The target was an ArsR-family transcriptional regulator from Arcobacteraceae, or possibly one domain of it. Its binding site was largely helical, with hydrophobic patches among charged and polar side chains.

Target sequence: MVKKAKKDISKNKKNIDYQSKVFALLGSEVRFRIVYLLLNNKELCVCDFCDILEMNQSPISQHLRKLKDAGILENKREKLAIFYFIPYSMREILQLLINSKAKE

The starting design was an 88-residue minibinder: SAAKMRALKEQSDQAARQYEAEKKQLEEQLKKAGDDPELRRQIEQMMLDVFMAFFNVQINLMAKRMEVAAKDRGDGDDDDFFFDDDFN

A model of the two together, with the target as the first chain:
């Protein structure tokens, strides 16, 4: 049993490490809340996140950049502001991963 | 590096389009199955298999995008993102 488990971990290491990195990215309380908000609101600007999460713009912008780099969210310019949103390609997966609403 | 990120985004979008097409096709088959419990179970299993394959592809692409972005910033340490949460 131990030898088989040891070989299984070694054989699947790359996939396990990939999943671990993605979950670690989402394991940040702030980044988790950002994604939760975007699952429940079509789009939000940096100022919306600052107001809702009661945080300054610089840390919020850094978290948004990390999520954008991973492809979890994208931004678009609408005249006066930059809005962030979850692209359609990611929405169903993120909805499954972030199922944090209380059951009703 | 910008070209690499664009290719990864395109792969993610392609996987999503393929998943949506396969999901829609299986949903139509599920409607046609009626009250046949064995056929419904088989179709539902195929839908799960299609979703899990899609999930795995997207997770791997997210991780690859994170690697490319970290390399573009000059080999940033992944540990940095854990310590930003305590300060505004």
């Amino acid at each position: 049993m131990v030898k088989k488990a040891k070989k299984d971990i070694s054989k699947n290491k790359k996939n396990i490490d990939y999943q671990s990195k993605v979950f670690a990215l989402l394991g940040s309380e702030v980044r988790f809340r950002i994604v939760y908000l975007l699952l429940n609101n079509k789009e939000l600007c940096v100022c919306d996140f600052c107001d809702i999460l009661e945080m300054n713009q610089s840390p919020i912008s850094q978290h948004l950049r990390k999520l954008k780099d991973a492809g979890i969210l994208e931004n678009k310019r609408e005249k006066l502001a930059i809005f962030y949103f979850i692209p359609y390609s990611m929405r169903e997966i993120l909805q499954l991963l972030i199922n944090s609403k209380a059951k009703e | 590096s910008a070209a690499k990120m664009r290719a990864l985004k395109e792969q993610s979008d392609q996987a999503a389009r393929q998943y949506e097409a396969e999901k829609k096709q299986l949903e139509e088959q599920l409607k046609k199955a009626g009250d046949d419990p064995e056929l419904r179970r088989q179709i539902e299993q195929m839908m799960l298999d299609v979703f899990m394959a899609f999930f795995n592809v997207q997770i791997n692409l997210m991780a690859k995008r994170m690697e490319v972005a970290a390399k573009d910033r000059g080999d940033g340490d992944d540990d940095d993102f854990f310590f930003d949460d305590d300060f505004n």

All structures and outcomes were computed, and none was measured in a laboratory. Each trial altered the working design, the best binder so far, and only predicted improvements were carried forward.

## Trial 1: F55M

F55, in the binder's second helix, rested against target I93 and L97. F55M left the predicted stability of the complex essentially unchanged. Methionine kept I93 and exchanged L97 for L96, apparently an even trade of hydrophobic contacts.

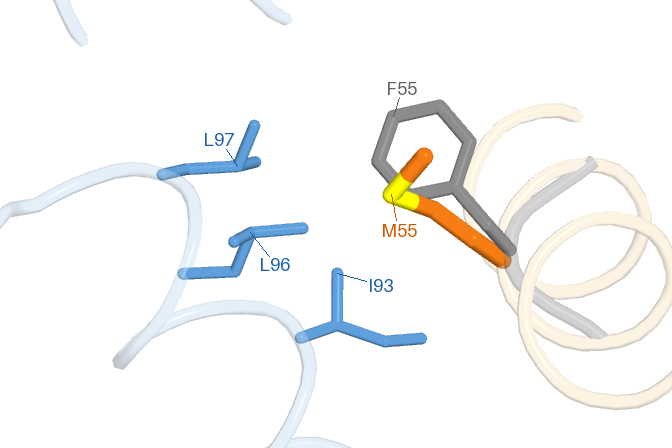
F55M beside target I93, L96 and L97, with the old side chain gray, the new one orange and target residues blue. Dashes in these pictures mark polar contacts in a single prediction; the text goes by what most predictions agree on, which may be fewer bonds.

## Trial 2: A63V

Further along that helix, A63 touched target Y18. The A63V variant seemed, in prediction, to bind about as strongly as the working design. Valine also reached target K21, while Y18 gained binder I59 as a partner but lost K64, suggesting that packing was merely redistributed.

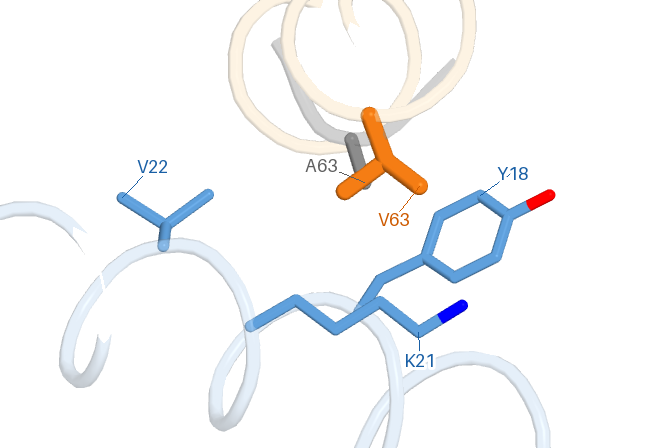
A63V beside target Y18, K21 and V22.

## Trial 3: E20L/R65E

E20, in the first helix, lay against target Y88, and R65, in the second, against target A70 and G71. With E20L/R65E, predicted binding was far looser. The variant could not be placed reliably. Losing the arginine's packing or putting an acid near target D69 may have been responsible, but neither substitution was tested alone.

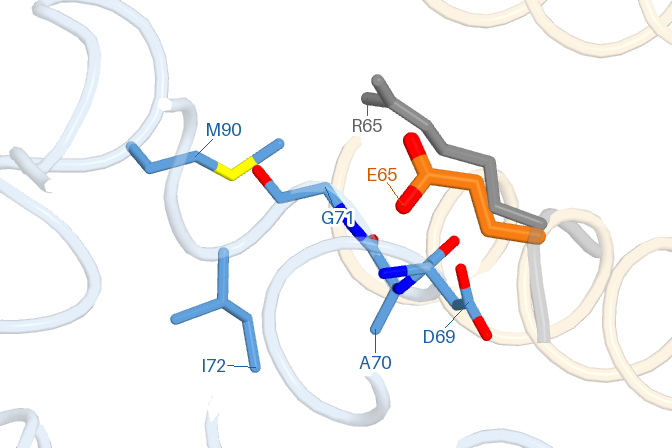
R65E overlaid on the earlier pose, with target D69, A70, G71, I72 and M90.

## Trial 4: F87N

F87, in the binder's terminal loop, only grazed target P59. With F87N, the modelled binder appeared to hold on about as tightly. Asparagine found no lasting partner, so the ring had probably contributed little.

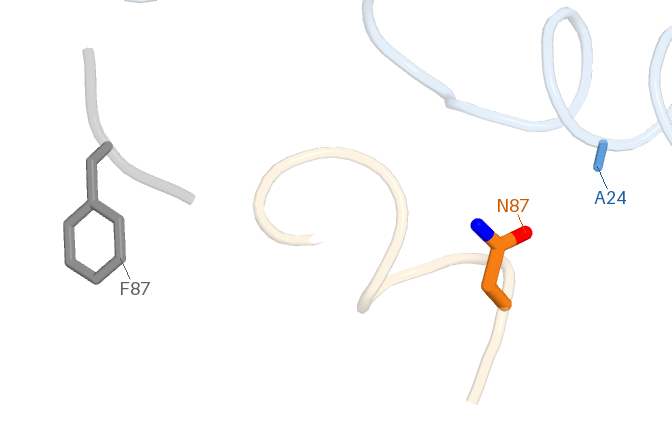
F87N near target A24, with the old binder overlaid on the new pose.

## Trial 5: F54Y/D78V

F54, in the second helix, contacted target I93, while D78, in the third, formed a salt bridge with target K21. Given F54Y/D78V, the variant was expected to surpass the working design in binding, and it took that role. Tyrosine retained I93 and added a hydrogen bond to the backbone of target S89, while valine packed against K21. Either the new hydroxyl or nonpolar contact with the lysine's carbon chain could explain the gain.

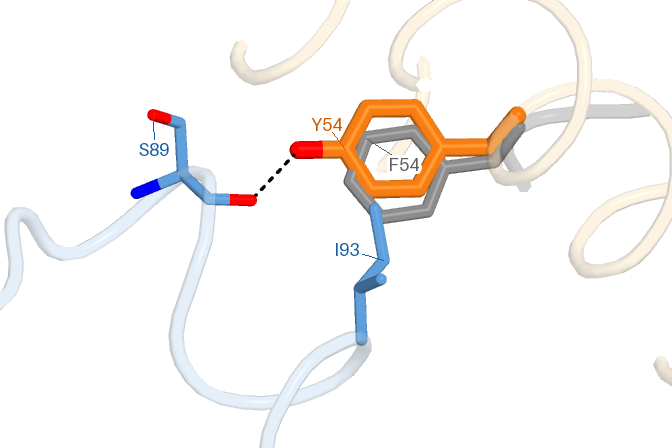
F54Y beside target S89 and I93.

## Trial 6: F55M

F55, still against target I93 and L97, now had tyrosine as its neighbor. In this background F55M stabilized the predicted complex and was kept. Methionine again touched I93 and L96, and binder Q58 gained contact with target M90. The contrast with trial 1 suggests that the flexible side chain's value depended on the intervening substitutions, plausibly the adjacent Y54.

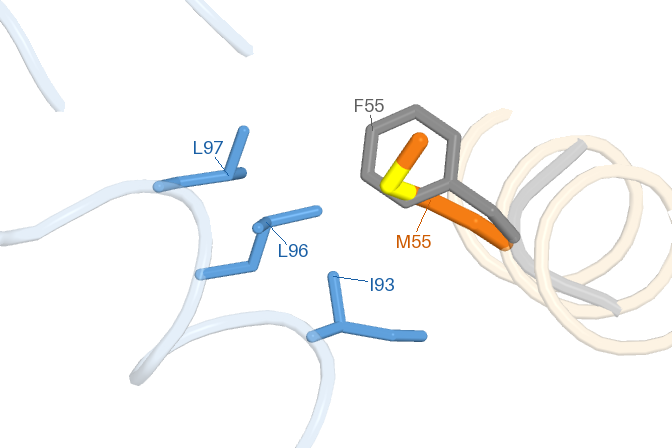
F55M beside target I93, L96 and L97.

## Trial 7: I59L/F82L

I59, in the second helix, met target Q19 and V22, and F82, in the third, met target A24 and L25. Computed binding of I59L/F82L seemed about as strong as before. Both leucines kept the same partners, consistent with conservative hydrophobic replacements. Additional contacts from binder N56 to target Q19 and from binder M66 to target V22 brought no evident benefit.

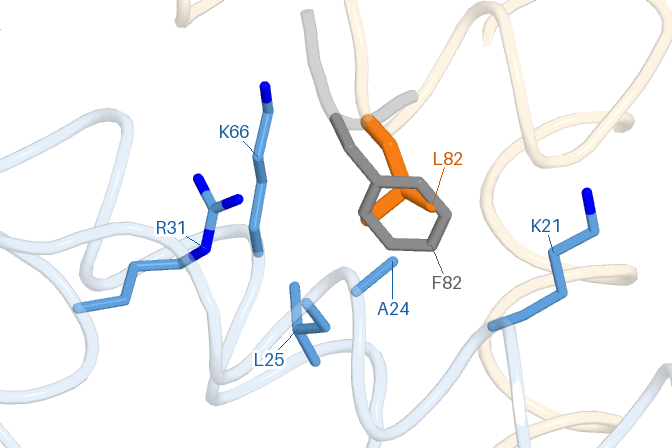
F82L beside target K21, A24, L25, R31 and K66.

## Trial 8: D86S

D86, in the terminal loop, had no persistent contact with the target. The D86S binder was predicted to bind much like the working design. Serine was equally unengaged, which probably explains why removing the charge mattered little.

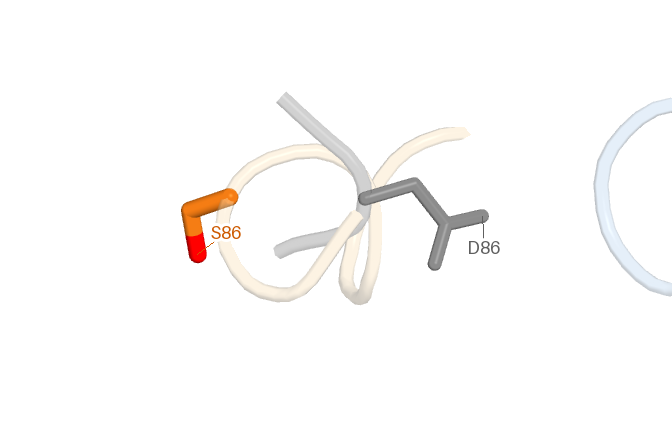
D86S with the old binder overlaid on the new pose and no target residue close enough to draw.

## Trial 9: I59M/F82I

Binder I59 still lay against target Q19 and V22, and F82 against target A24 and L25. With I59M/F82I, the modelled binder appeared to bind more tightly and became the working design. Both positions kept their partners. Methionine also reached target F23, while isoleucine added packing against target K21 and a backbone hydrogen bond to target R31.

Binder R65 gained a hydrogen bond to the backbone of target D69, and the N56 and M66 contacts of trial 7 reappeared. Since the leucines had brought no gain, side-chain shape probably mattered, although neither substitution could be credited separately.

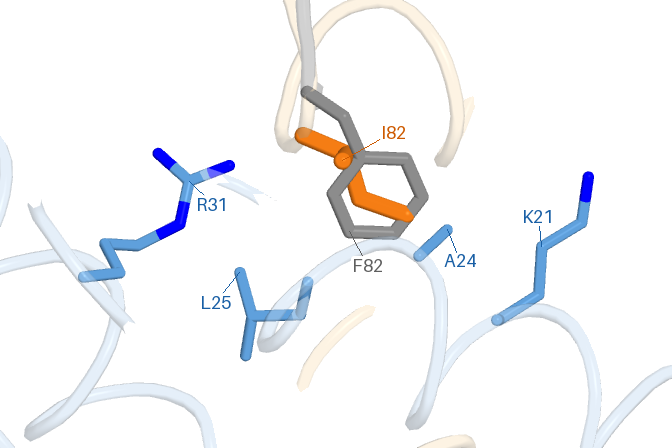
F82I beside target K21, A24, L25 and R31.

## Trial 10: N60I/D85L

N60, in the second helix, touched target Y18, and D85, in the third, formed salt bridges with target R31 and K66. Given N60I/D85L, binding was expected to roughly equal that of the working design. Isoleucine kept Y18, and leucine settled against target Q62, H63 and K66. This packing may have offset the loss of the salt bridges and of the contacts from binder N56 and K64 to target Q19 and Y18, respectively.

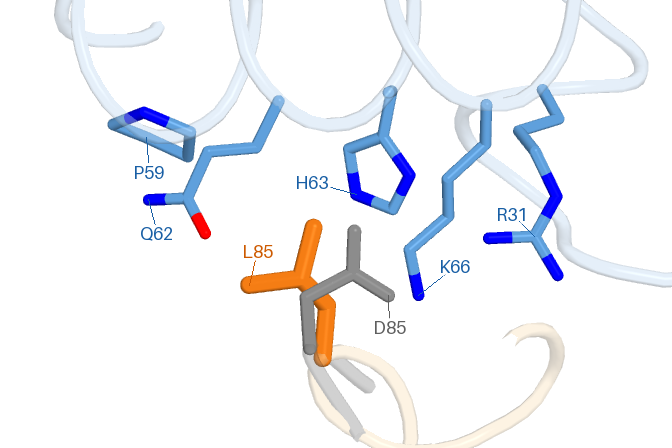
D85L beside target R31, P59, Q62, H63 and K66.

## Trial 11: R65V

Binder R65 hydrogen-bonded to the backbone of target D69 and lay across A70 and G71. R65V greatly destabilized the predicted complex, leaving no trustworthy binding arrangement. Short, branched valine can supply neither arginine's reach nor its side-chain hydrogen bond, a likely reason for the loss. This single substitution also strengthened the suspicion against R65E in trial 3.

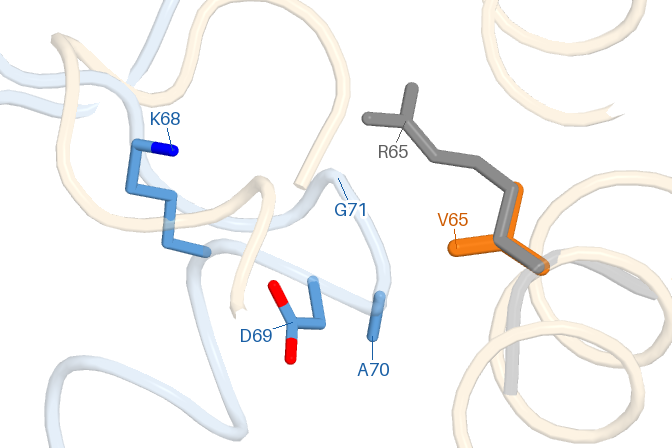
R65V overlaid on the earlier pose, with target K68, D69, A70 and G71.

## Trial 12: N60A/D85K

Binder N60 again began against target Y18, and D85 was paired with target R31 and K66. The N60A/D85K variant seemed to match the working design in computed affinity. Alanine preserved the Y18 contact, whereas lysine had no steady partner. Neighboring binder residues may have compensated: the F83 backbone hydrogen-bonded to target K66, D84 paired with target R31, and F87 touched target Q62.

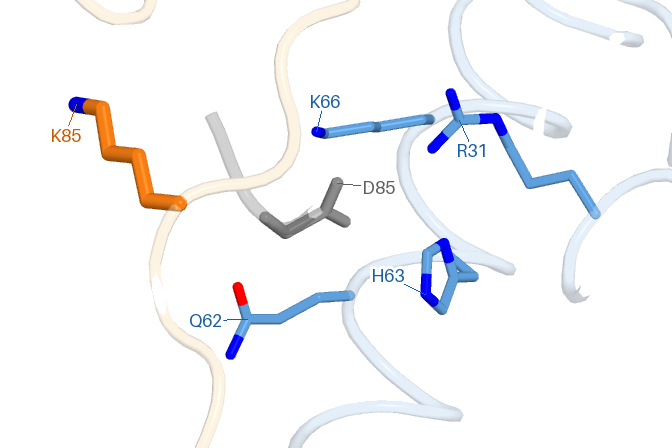
D85K beside target R31, Q62, H63 and K66.

## Trial 13: M59Q/M62Q

In the second helix, M59 contacted target Q19, V22 and F23, and M62 contacted target V22, I72 and M90. For M59Q/M62Q, predicted binding was far looser, and no dependable placement emerged. Glutamine resembles methionine in length, but its polar amide is costly to bury among hydrophobic groups. That cost probably arose at one or both positions.

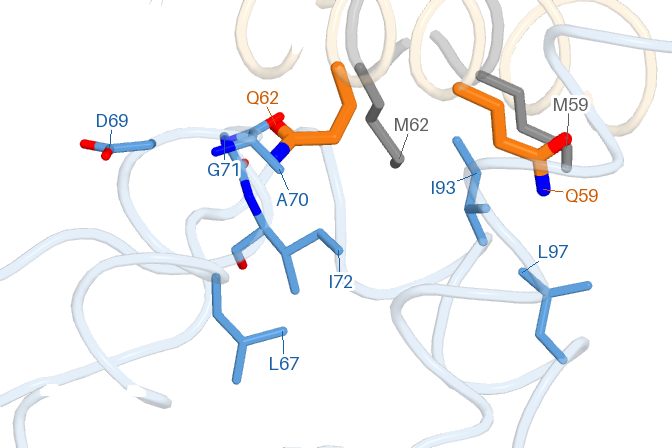
M59Q/M62Q overlaid on the earlier pose, with target L67, D69, A70, G71, I72, I93 and L97.

## Trial 14: D84S

D84, in the third helix, formed a salt bridge with target K66. With D84S, modelled binding appeared about as tight. Serine hydrogen-bonded to K66 through both backbone and side chain, plausibly making up for the lost charge pair.

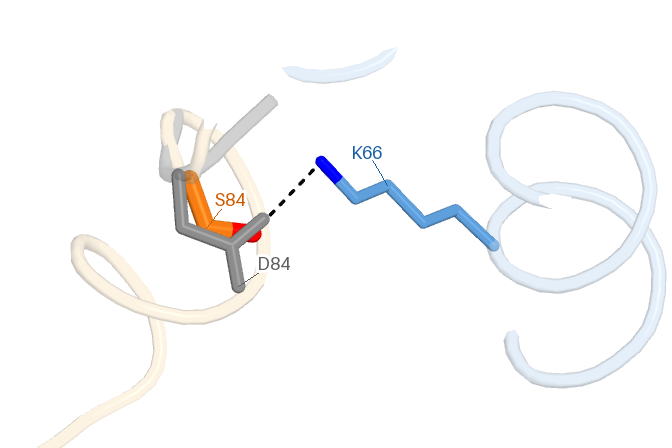
D84S beside target K66.

## Trial 15: E20M/D85S

Binder E20 packed against and hydrogen-bonded to target Y88, close to the like charge of target E92, while D85 bridged target R31 and K66. Given E20M/D85S, binding was expected to stay level with the working design. Methionine kept the Y88 packing, perhaps trading a hydrogen bond for less repulsion. Serine made no stable contact, but the F83, D84 and F87 interactions of trial 12 returned and may again have compensated.

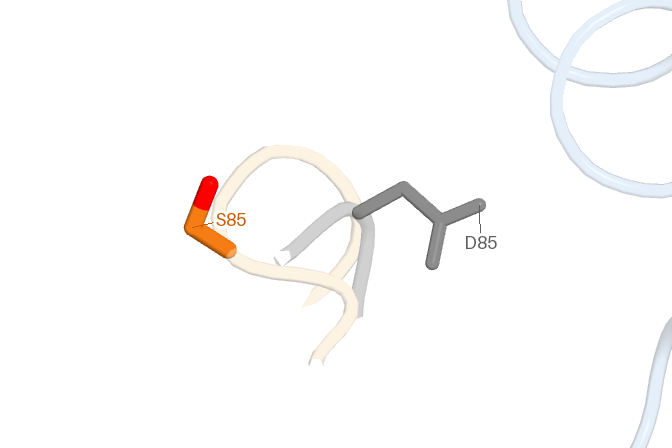
D85S with the old binder overlaid on the new pose and no target residue close enough to draw.

## Trial 16: E20V/N56L

Binder E20 still engaged target Y88, and N56, in the second helix, hydrogen-bonded to target N15 and Q19. E20V/N56L left predicted stability about the same. Valine touched Y88, leucine touched Q19, and binder N60 took up a hydrogen bond to N15, suggesting that these polar contacts were replaceable.

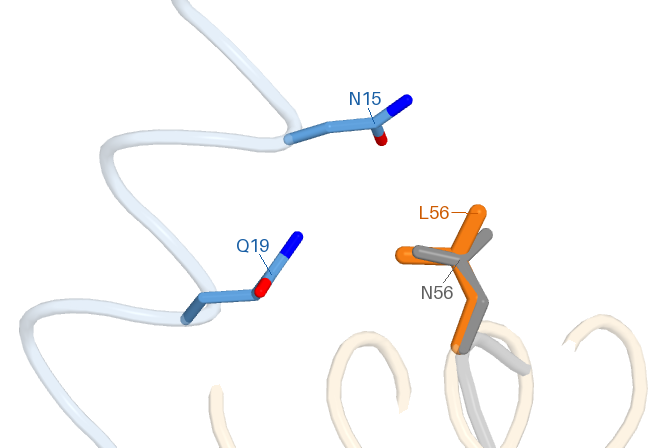
N56L beside target N15 and Q19.

## The final design and the target's preferences

The best design came from trial 9 and carried F54Y/F55M/I59M/D78V/F82I. Its predicted binding was far better than that of the start, and its interface was modelled with confidence.

Final sequence: SAAKMRALKEQSDQAARQYEAEKKQLEEQLKKAGDDPELRRQIEQMMLDVFMAYMNVQMNLMAKRMEVAAKDRGDGDVDDFIFDDDFN

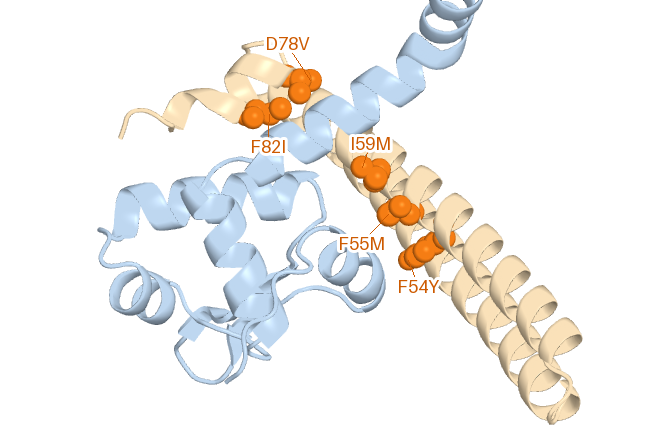
The final complex, with the target pale blue, the binder pale orange and the substituted side chains as orange spheres.

The predictions favored an interface built on the binder's second helix. They called for hydrophobic side chains, here methionines, at 59 and 62 against target V22, F23, I72 and M90, and for arginine at 65 to reach target D69, A70 and G71. Tyrosine at 54 and methionine at 55 suited the surface around target S89, I93 and L96. In the third helix, branched nonpolar residues fitted at 78, against target K21, and at 82, against K21, A24 and L25. The gains at 54 and 78, and at 59 and 82, were seen only as pairs.

Binder positions 20, 56, 60, 63 and 84 to 87 tolerated the replacements tried without predicted benefit. The changes to avoid were exchanging R65 for a short or, probably, an acidic side chain, and making positions 59 and 62 polar together.